# Mutational analysis of a nanobody designed against a Ref family nuclease

The starting design is a 117-residue nanobody (VHH) modelled on a largely helical, acidic surface of a Ref family recombination enhancement nuclease from Spongiibacteraceae. Every structure and effect reported here rests on computational prediction, not measurement.

Target sequence: MTLVGRAPTREERLWMDRMVQVGCIVCRLYKKVYTPAEVHHLEGKVKPNAHLLTLPLCPCHHRLPGKAWVSRADGKKVFEAEFMPELDLLEITQALVEEMVLRGYLV

Starting design: QVQLVESGGGLVQAGGSLRLSCAASGIIFSSYSMAWYRQDPGKQRALVARIFRNGYILYDDSVKGRFTISRDNAKNTVHLQMNSLKPEDTAVYYCNARDRRTGLNYWGQGTQVTVSS

The predicted pose of the binder on its target:
Amino acid sequence: MTLVGRAPTREERLWMDRMVQVGCIVCRLYKKVYTPAEVHHLEGKVKPNAHLLTLPLCPCHHRLPGKAWVSRADGKKVFEAEFMPELDLLEITQALVEEMVLRGYLV
Amino acid sequence: QVQLVESGGGLVQAGGSLRLSCAASGIIFSSYSMAWYRQDPGKQRALVARIFRNGYILYDDSVKGRFTISRDNAKNTVHLQMNSLKPEDTAVYYCNARDRRTGLNYWGQGTQVTVSS
């Protein structure tokens, strides 16, 4: 009841908005293309820092499994075996967002 | 106390090569992503290459195929092999260490690279 996950702060919303602008991190790193992304919460929405533990994933890599690709919906272990640990993807995403903000590519 | 010390800069003719080195102390080196940045006069530092803890590497598009970043966790060093150098590569190059947990960045004092035509 009480801890259904708080609304994100302004800084957390900015982070998530910037991730959407970056696009799917898997498509960017593995296919070298931009694909519109949605926000994937690594640890759900309840934990105090939940809105910072997020990755930009396109619908296919996030929630829509298919025969020709691996989706996070196939399970965390399957996803991480195909690509890399989610925390490593987060580290790369954070560094990429920082650089793109500095270069004026993100708002 | 964190220290990053760059070396290997200098003057080289276009088409030549340089190898930059950065020695790190005061950190648990394997816990950091390491990078090289460049800075042109009057501009902000710009990422050249970053090597992550897991070995994944990001390059700026302008240096792909010409520069190679590497790290040696046993020696606490990161290197930038710079091949096929162009006058546009002239800049001060800085070593950077980023703590993934806190987001804190540590910087070296920089080393000048000058590429003559």

Numbering is sequential along each chain, with no antibody scheme applied. In the binder's CDR2, F52 lies against target E91, I92 and A95, and Y56 against target L29 and I92. Between them, R53 forms a salt bridge with target E91, and N54 touches target D88. In CDR3, R98 pairs with target E98, and R100 rests on target E91. In the framework, Y37 hydrogen-bonds to target E99, L47 contacts the same glutamate, and D60 pairs with target R103.

Each mutant is made from, and compared with, the best design so far, termed the baseline. All mutations are in the binder.

## 1. F52H

In the F52H mutant, the predicted interaction with the target is greatly weakened. Phenylalanine covers target E91, I92 and A95, whereas the mutant cannot be placed with confidence. The smaller, more polar imidazole probably suits this largely nonpolar patch poorly.

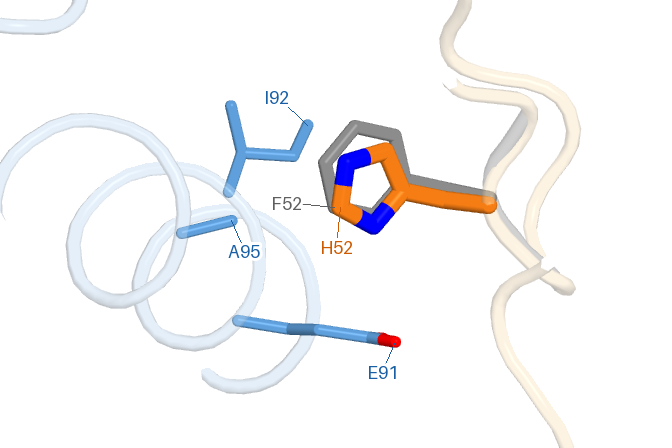
F52H overlaid on the baseline pose, with the old side chain gray, the new one orange, and target E91, I92 and A95 blue. Each close-up shows one of several predicted models, with close polar atoms joined by dashes; the text goes by what most predictions agree on, which may be fewer bonds.

## 2. Y56W

Introduced into this binder, Y56W is a neutral change for predicted binding. Tryptophan keeps tyrosine's contacts with target L29 and I92 and also reaches target Y30 and M84. The site appears to accommodate a larger ring without rewarding it, and Y56 stays.

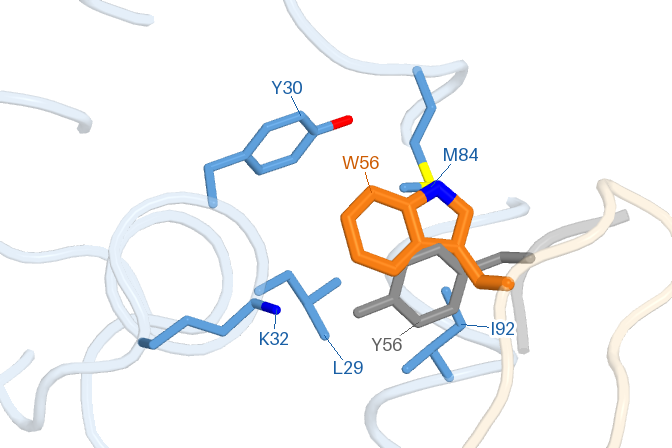
Y56W beside target L29, Y30, M84 and I92.

## 3. S33K, F52L, R53H and L58K

On this prediction, S33K, F52L, R53H and L58K together would make binding much weaker. In the baseline, S33 of CDR1 only grazes target E91, and L58 has no consistent partner. The mutant gives up both the F52 ring and the salt-bridging R53, and no reliable pose emerges. Either loss could matter, but the four effects cannot be separated.

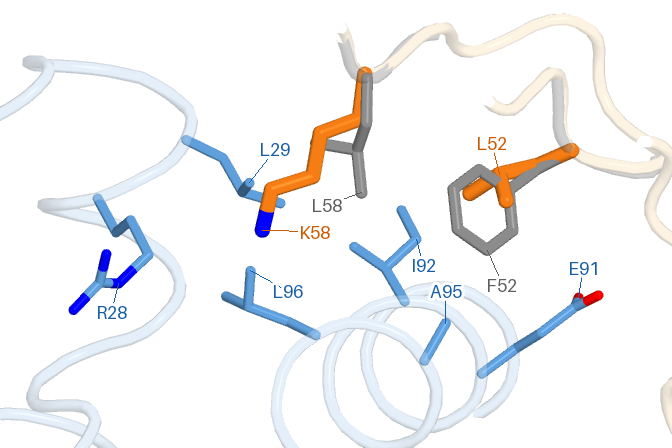
F52L and L58K overlaid on the baseline pose, near target L29, I92, A95 and L96.

## 4. R98K

R98K yields a nanobody predicted to bind more loosely than the baseline. Arginine forms a salt bridge with target E98, while the lysine mutant's placement is uncertain. Because the charge is conserved, the result suggests a role for arginine's reach or its several hydrogen-bond donors.

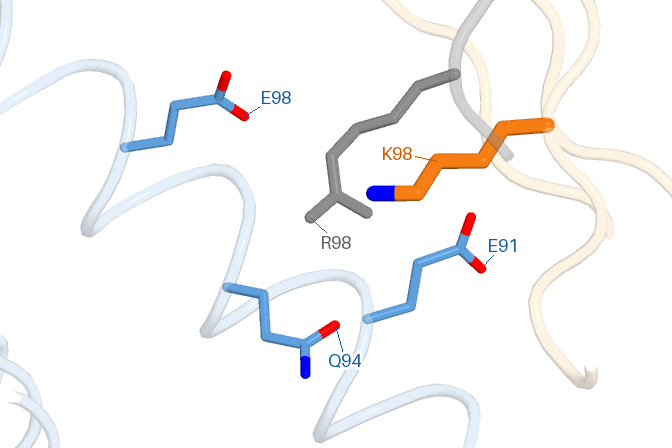
R98K with target E91, Q94 and E98.

## 5. Y56D

Computationally, the binder carrying Y56D binds very unfavorably compared with the baseline. The ring lying against target L29 and I92 is removed, and the complex has no dependable geometry. A short, charged carboxylate is presumably a poor partner for these hydrophobic side chains.

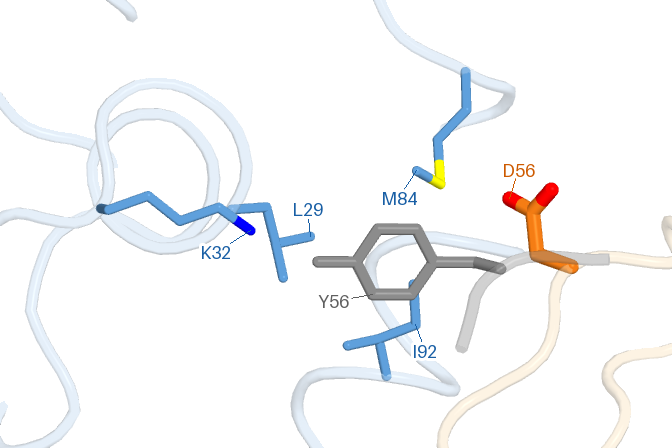
Y56D near target L29, K32, M84 and I92.

## 6. R100K

R100K is a loss for predicted binding. Arginine and lysine are both positive and both rest against target E91, so the contacts do not explain the difference.

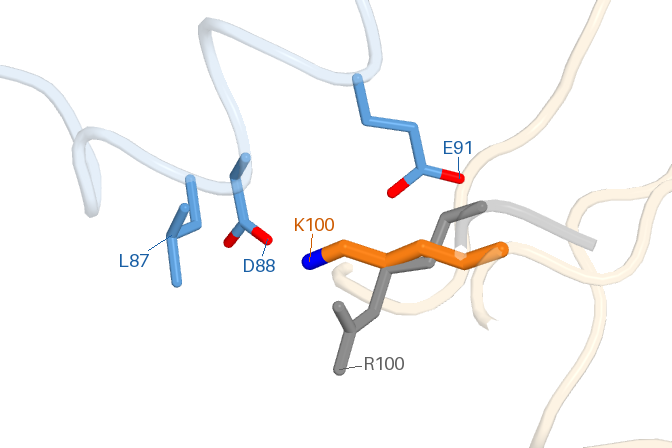
R100K beside target L87, D88 and E91.

## 7. R53W

In the R53W mutant, the modelled interaction is sharply weakened. An uncharged indole cannot reproduce arginine's salt bridge with target E91, and the pose becomes uncertain. Lost charge pairing is a likely cause, though added bulk may contribute.

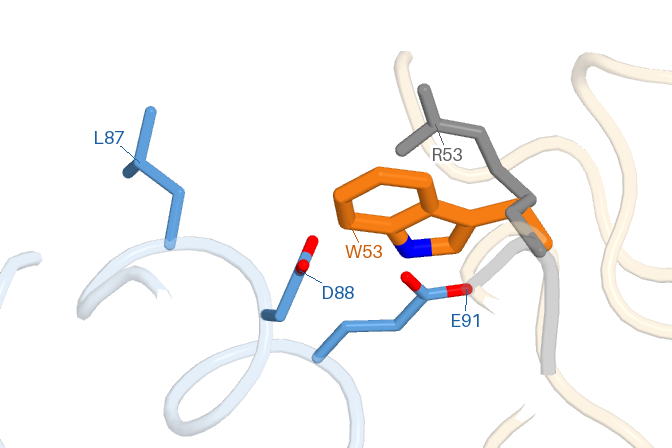
R53W superimposed on the baseline pose, with target L87, D88 and E91.

## 8. S33T, F52R, N54T and Y56F

Introduced together, S33T, F52R, N54T and Y56F are a setback for predicted binding. The mutations put a charge where F52 meets target I92 and A95, and alter residues touching target E91, D88 and L29. With no trustworthy pose, the new contacts are unknown, and no single mutation can be blamed. The starting design remains the baseline.

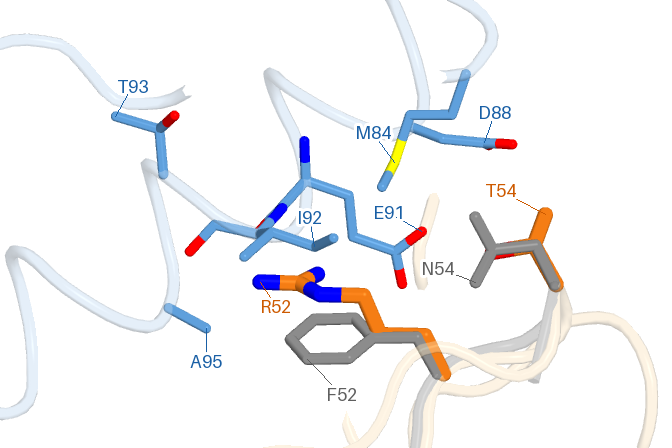
F52R and N54T overlaid on the baseline pose, near target D88, E91, I92 and A95.

## 9. R100Y

On this prediction, R100Y would make binding stronger. Tyrosine lies against target E91, as arginine and lysine do. Positive charge thus seems unnecessary here; a broad, flat group, which lysine alone among the three lacks, may matter more. R100Y is carried forward.

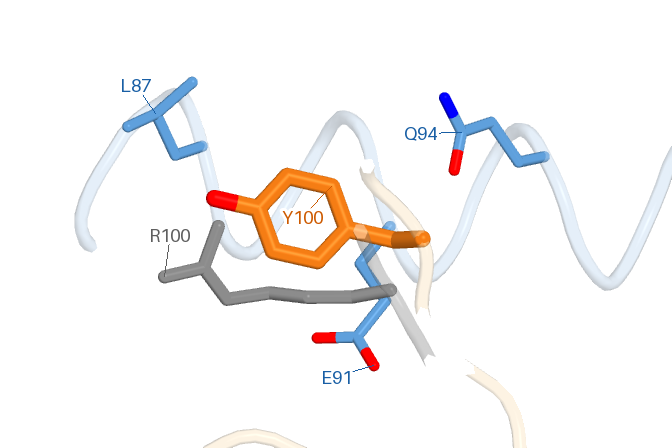
R100Y with target L87, E91 and Q94.

## 10. N105H

With N105H, the resulting nanobody is expected to bind more tightly than the baseline. Asparagine at this CDR3 position has no persistent target contact, whereas histidine hydrogen-bonds to target E98. Elsewhere, binder Y56 gains a hydrogen bond to the target L29 backbone and contact with target M84, and binder R98 meets target A95. A second partner for target E98 may help seat the whole interface. N105H joins the baseline.

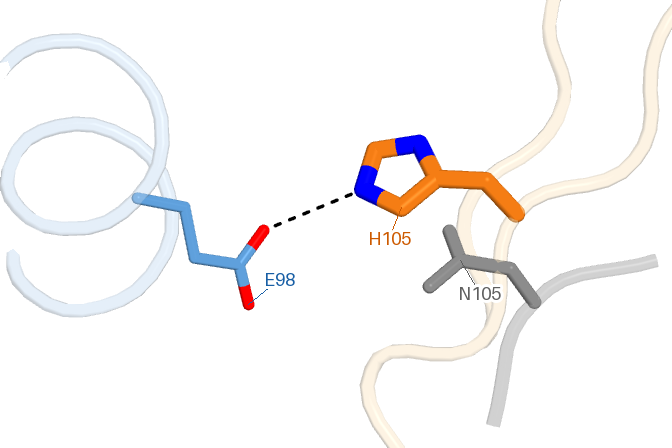
N105H beside target E98.

## 11. F52I

Computationally, the binder carrying F52I binds far less favorably than the baseline. Isoleucine retains target E91 and I92 but loses A95. Binder Y37 no longer packs against target E99, and binder Y56 loses its newly acquired contacts. New hydrogen bonds to target Q94, from binder R98 and the Y100 backbone, apparently do not compensate.

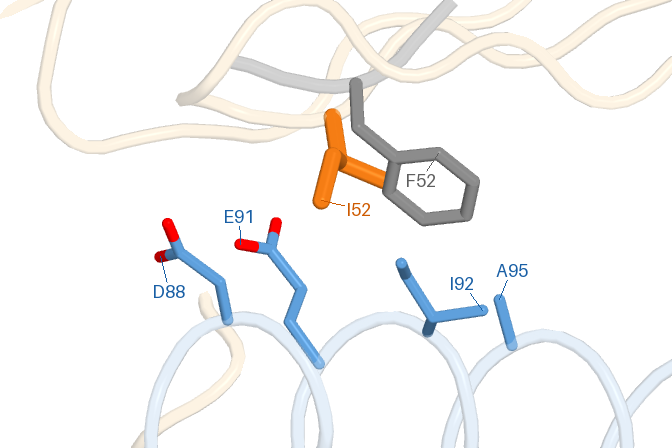
F52I with target D88, E91, I92 and A95.

## 12. F52L

F52L is a large loss for predicted binding. Leucine likewise keeps target E91 and I92 but misses A95, which binder R98 also releases. The same hydrogen bonds to target Q94 appear, while the binder loses Y37's packing and Y56's bond to the target backbone. Hydrophobicity alone seems insufficient without the length and flat face of phenylalanine.

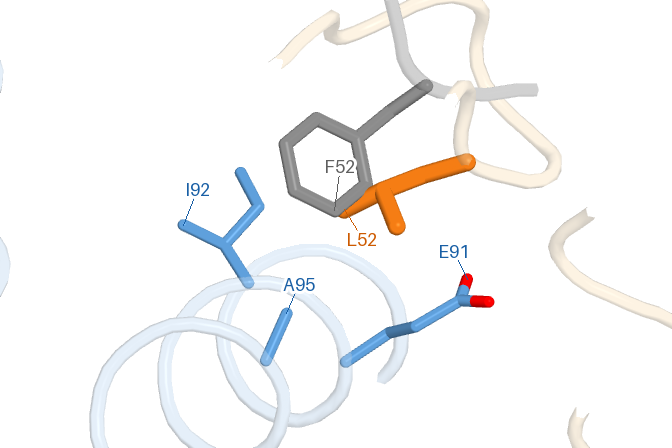
F52L with target E91, I92 and A95.

## 13. S33K, R50K, F52A and R53E

In the mutant combining S33K, R50K, F52A and R53E, the predicted interaction is severely weakened. Binder S33 and R50 make only marginal contacts beforehand, the latter with target A95 and E99, and the mutant cannot be positioned reliably. Removing the F52 ring and reversing the charge facing target E91 are plausible causes, although neither is isolated.

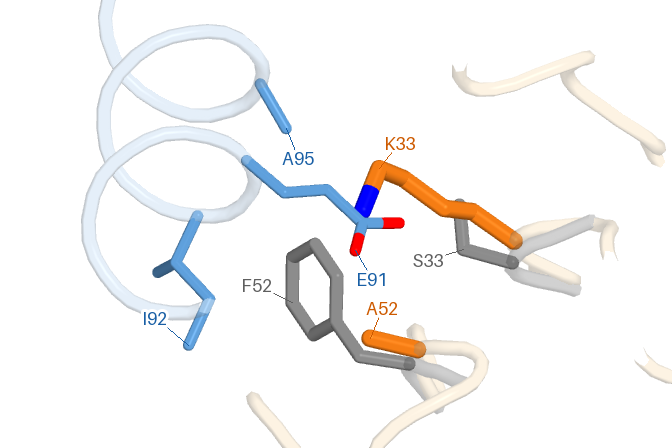
S33K and F52A superimposed on the baseline pose, near target E91, I92 and A95.

## 14. Y56F

Introduced into this binder, Y56F leaves predicted binding about the same. Phenylalanine preserves packing with target L29, M84 and I92 but lacks the hydroxyl that bonds to the L29 backbone. Taken with the tryptophan and aspartate mutants, this suggests that the ring matters more than the hydrogen bond. Y56 is retained.

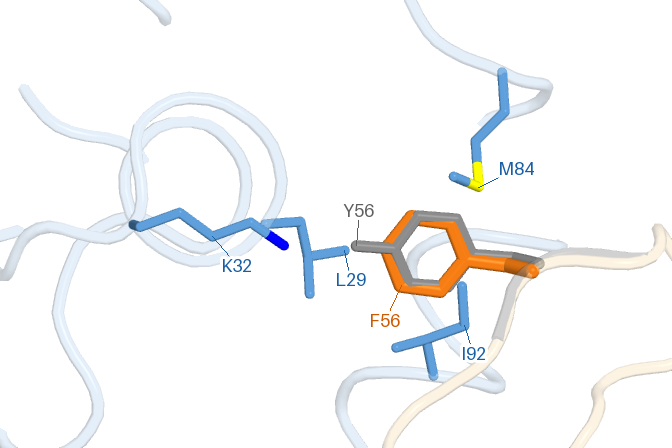
Y56F beside target L29, K32, M84 and I92.

## 15. S33R

On this prediction, S33R would make binding much weaker. Where serine merely brushes target E91, arginine forms salt bridges with target D88 and E91, but the nanobody adopts a different pose. The long side chain may be incompatible with the original arrangement, at a cost the new charge pairs do not repay.

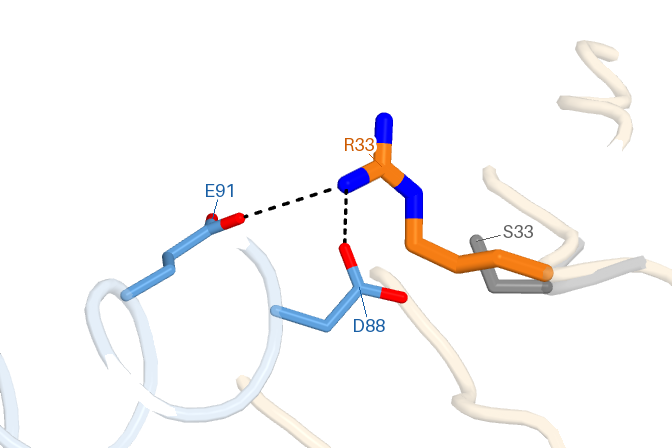
S33R with target D88 and E91, showing the baseline binder overlaid on the new pose.

## 16. G103D

G103D produces a nanobody predicted to bind far more loosely than the baseline. This CDR3 glycine lightly touches target E98, and aspartate places a negative charge close to that glutamate. Binder Y37 loses packing with target E99, and binder Y56 loses its target L29 hydrogen bond and M84 contact. Repulsion probably unsettles the wider interface.

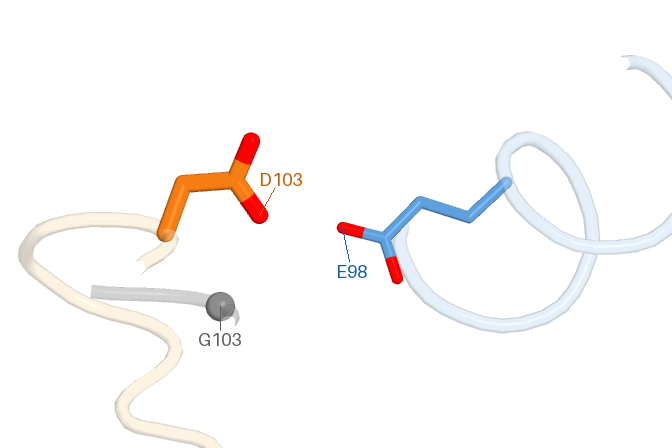
G103D beside target E98.

## 17. S31D, D99Q, Y100W and L104I

Computationally, the binder carrying S31D, D99Q, Y100W and L104I binds favorably compared with the baseline. Tryptophan keeps tyrosine's contact with target E91 and extends to target L87, although binder Y56 loses target M84. Binder positions 31, 99 and 104 make no stable target contact before or after. Broader packing by the indole is a plausible explanation, but its contribution is not isolated. All four mutations are kept.

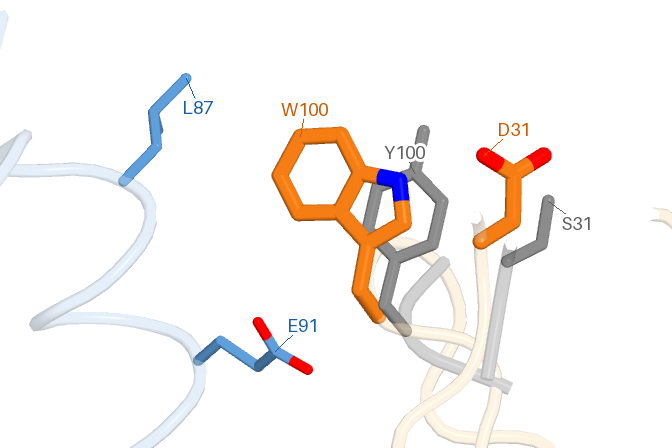
Y100W and S31D, with target L87 and E91.

## Final design and interface preferences

Mutant 17 is the best design overall, with predicted binding far better than the start and a confidently modelled interface. Its net mutations are S31D, D99Q, R100W, L104I and N105H.

Final design: QVQLVESGGGLVQAGGSLRLSCAASGIIFSDYSMAWYRQDPGKQRALVARIFRNGYILYDDSVKGRFTISRDNAKNTVHLQMNSLKPEDTAVYYCNARQWRTGIHYWGQGTQVTVSS

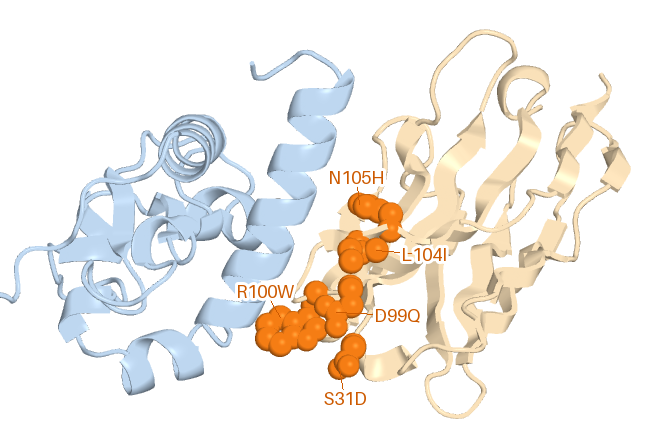
The final complex, with the target pale blue, the binder pale orange, and side chains that differ from the start as orange spheres.

The predictions favor aromatic side chains at three binder positions: phenylalanine at 52 over target E91, I92 and A95; tyrosine, phenylalanine or tryptophan at 56 against target L29 and I92; and tyrosine or tryptophan at 100 beside target E91. Around these rings, they favor complementary polar partners: R53 for target D88 and E91, and both R98 and H105 for target E98. The final interface also includes Y37 and L47 on target E99, N54 on target D88, L58 on target L96 and D60 on target R103, though none is tested alone.

The predictions argue against histidine or aliphatic residues at binder position 52, aspartate at 56 or 103, arginine at 33, and replacing R53 or R98, even with lysine in the latter case. Although the site is acidic, they favor well-fitted rings and precisely placed polar groups over simply adding positive charge.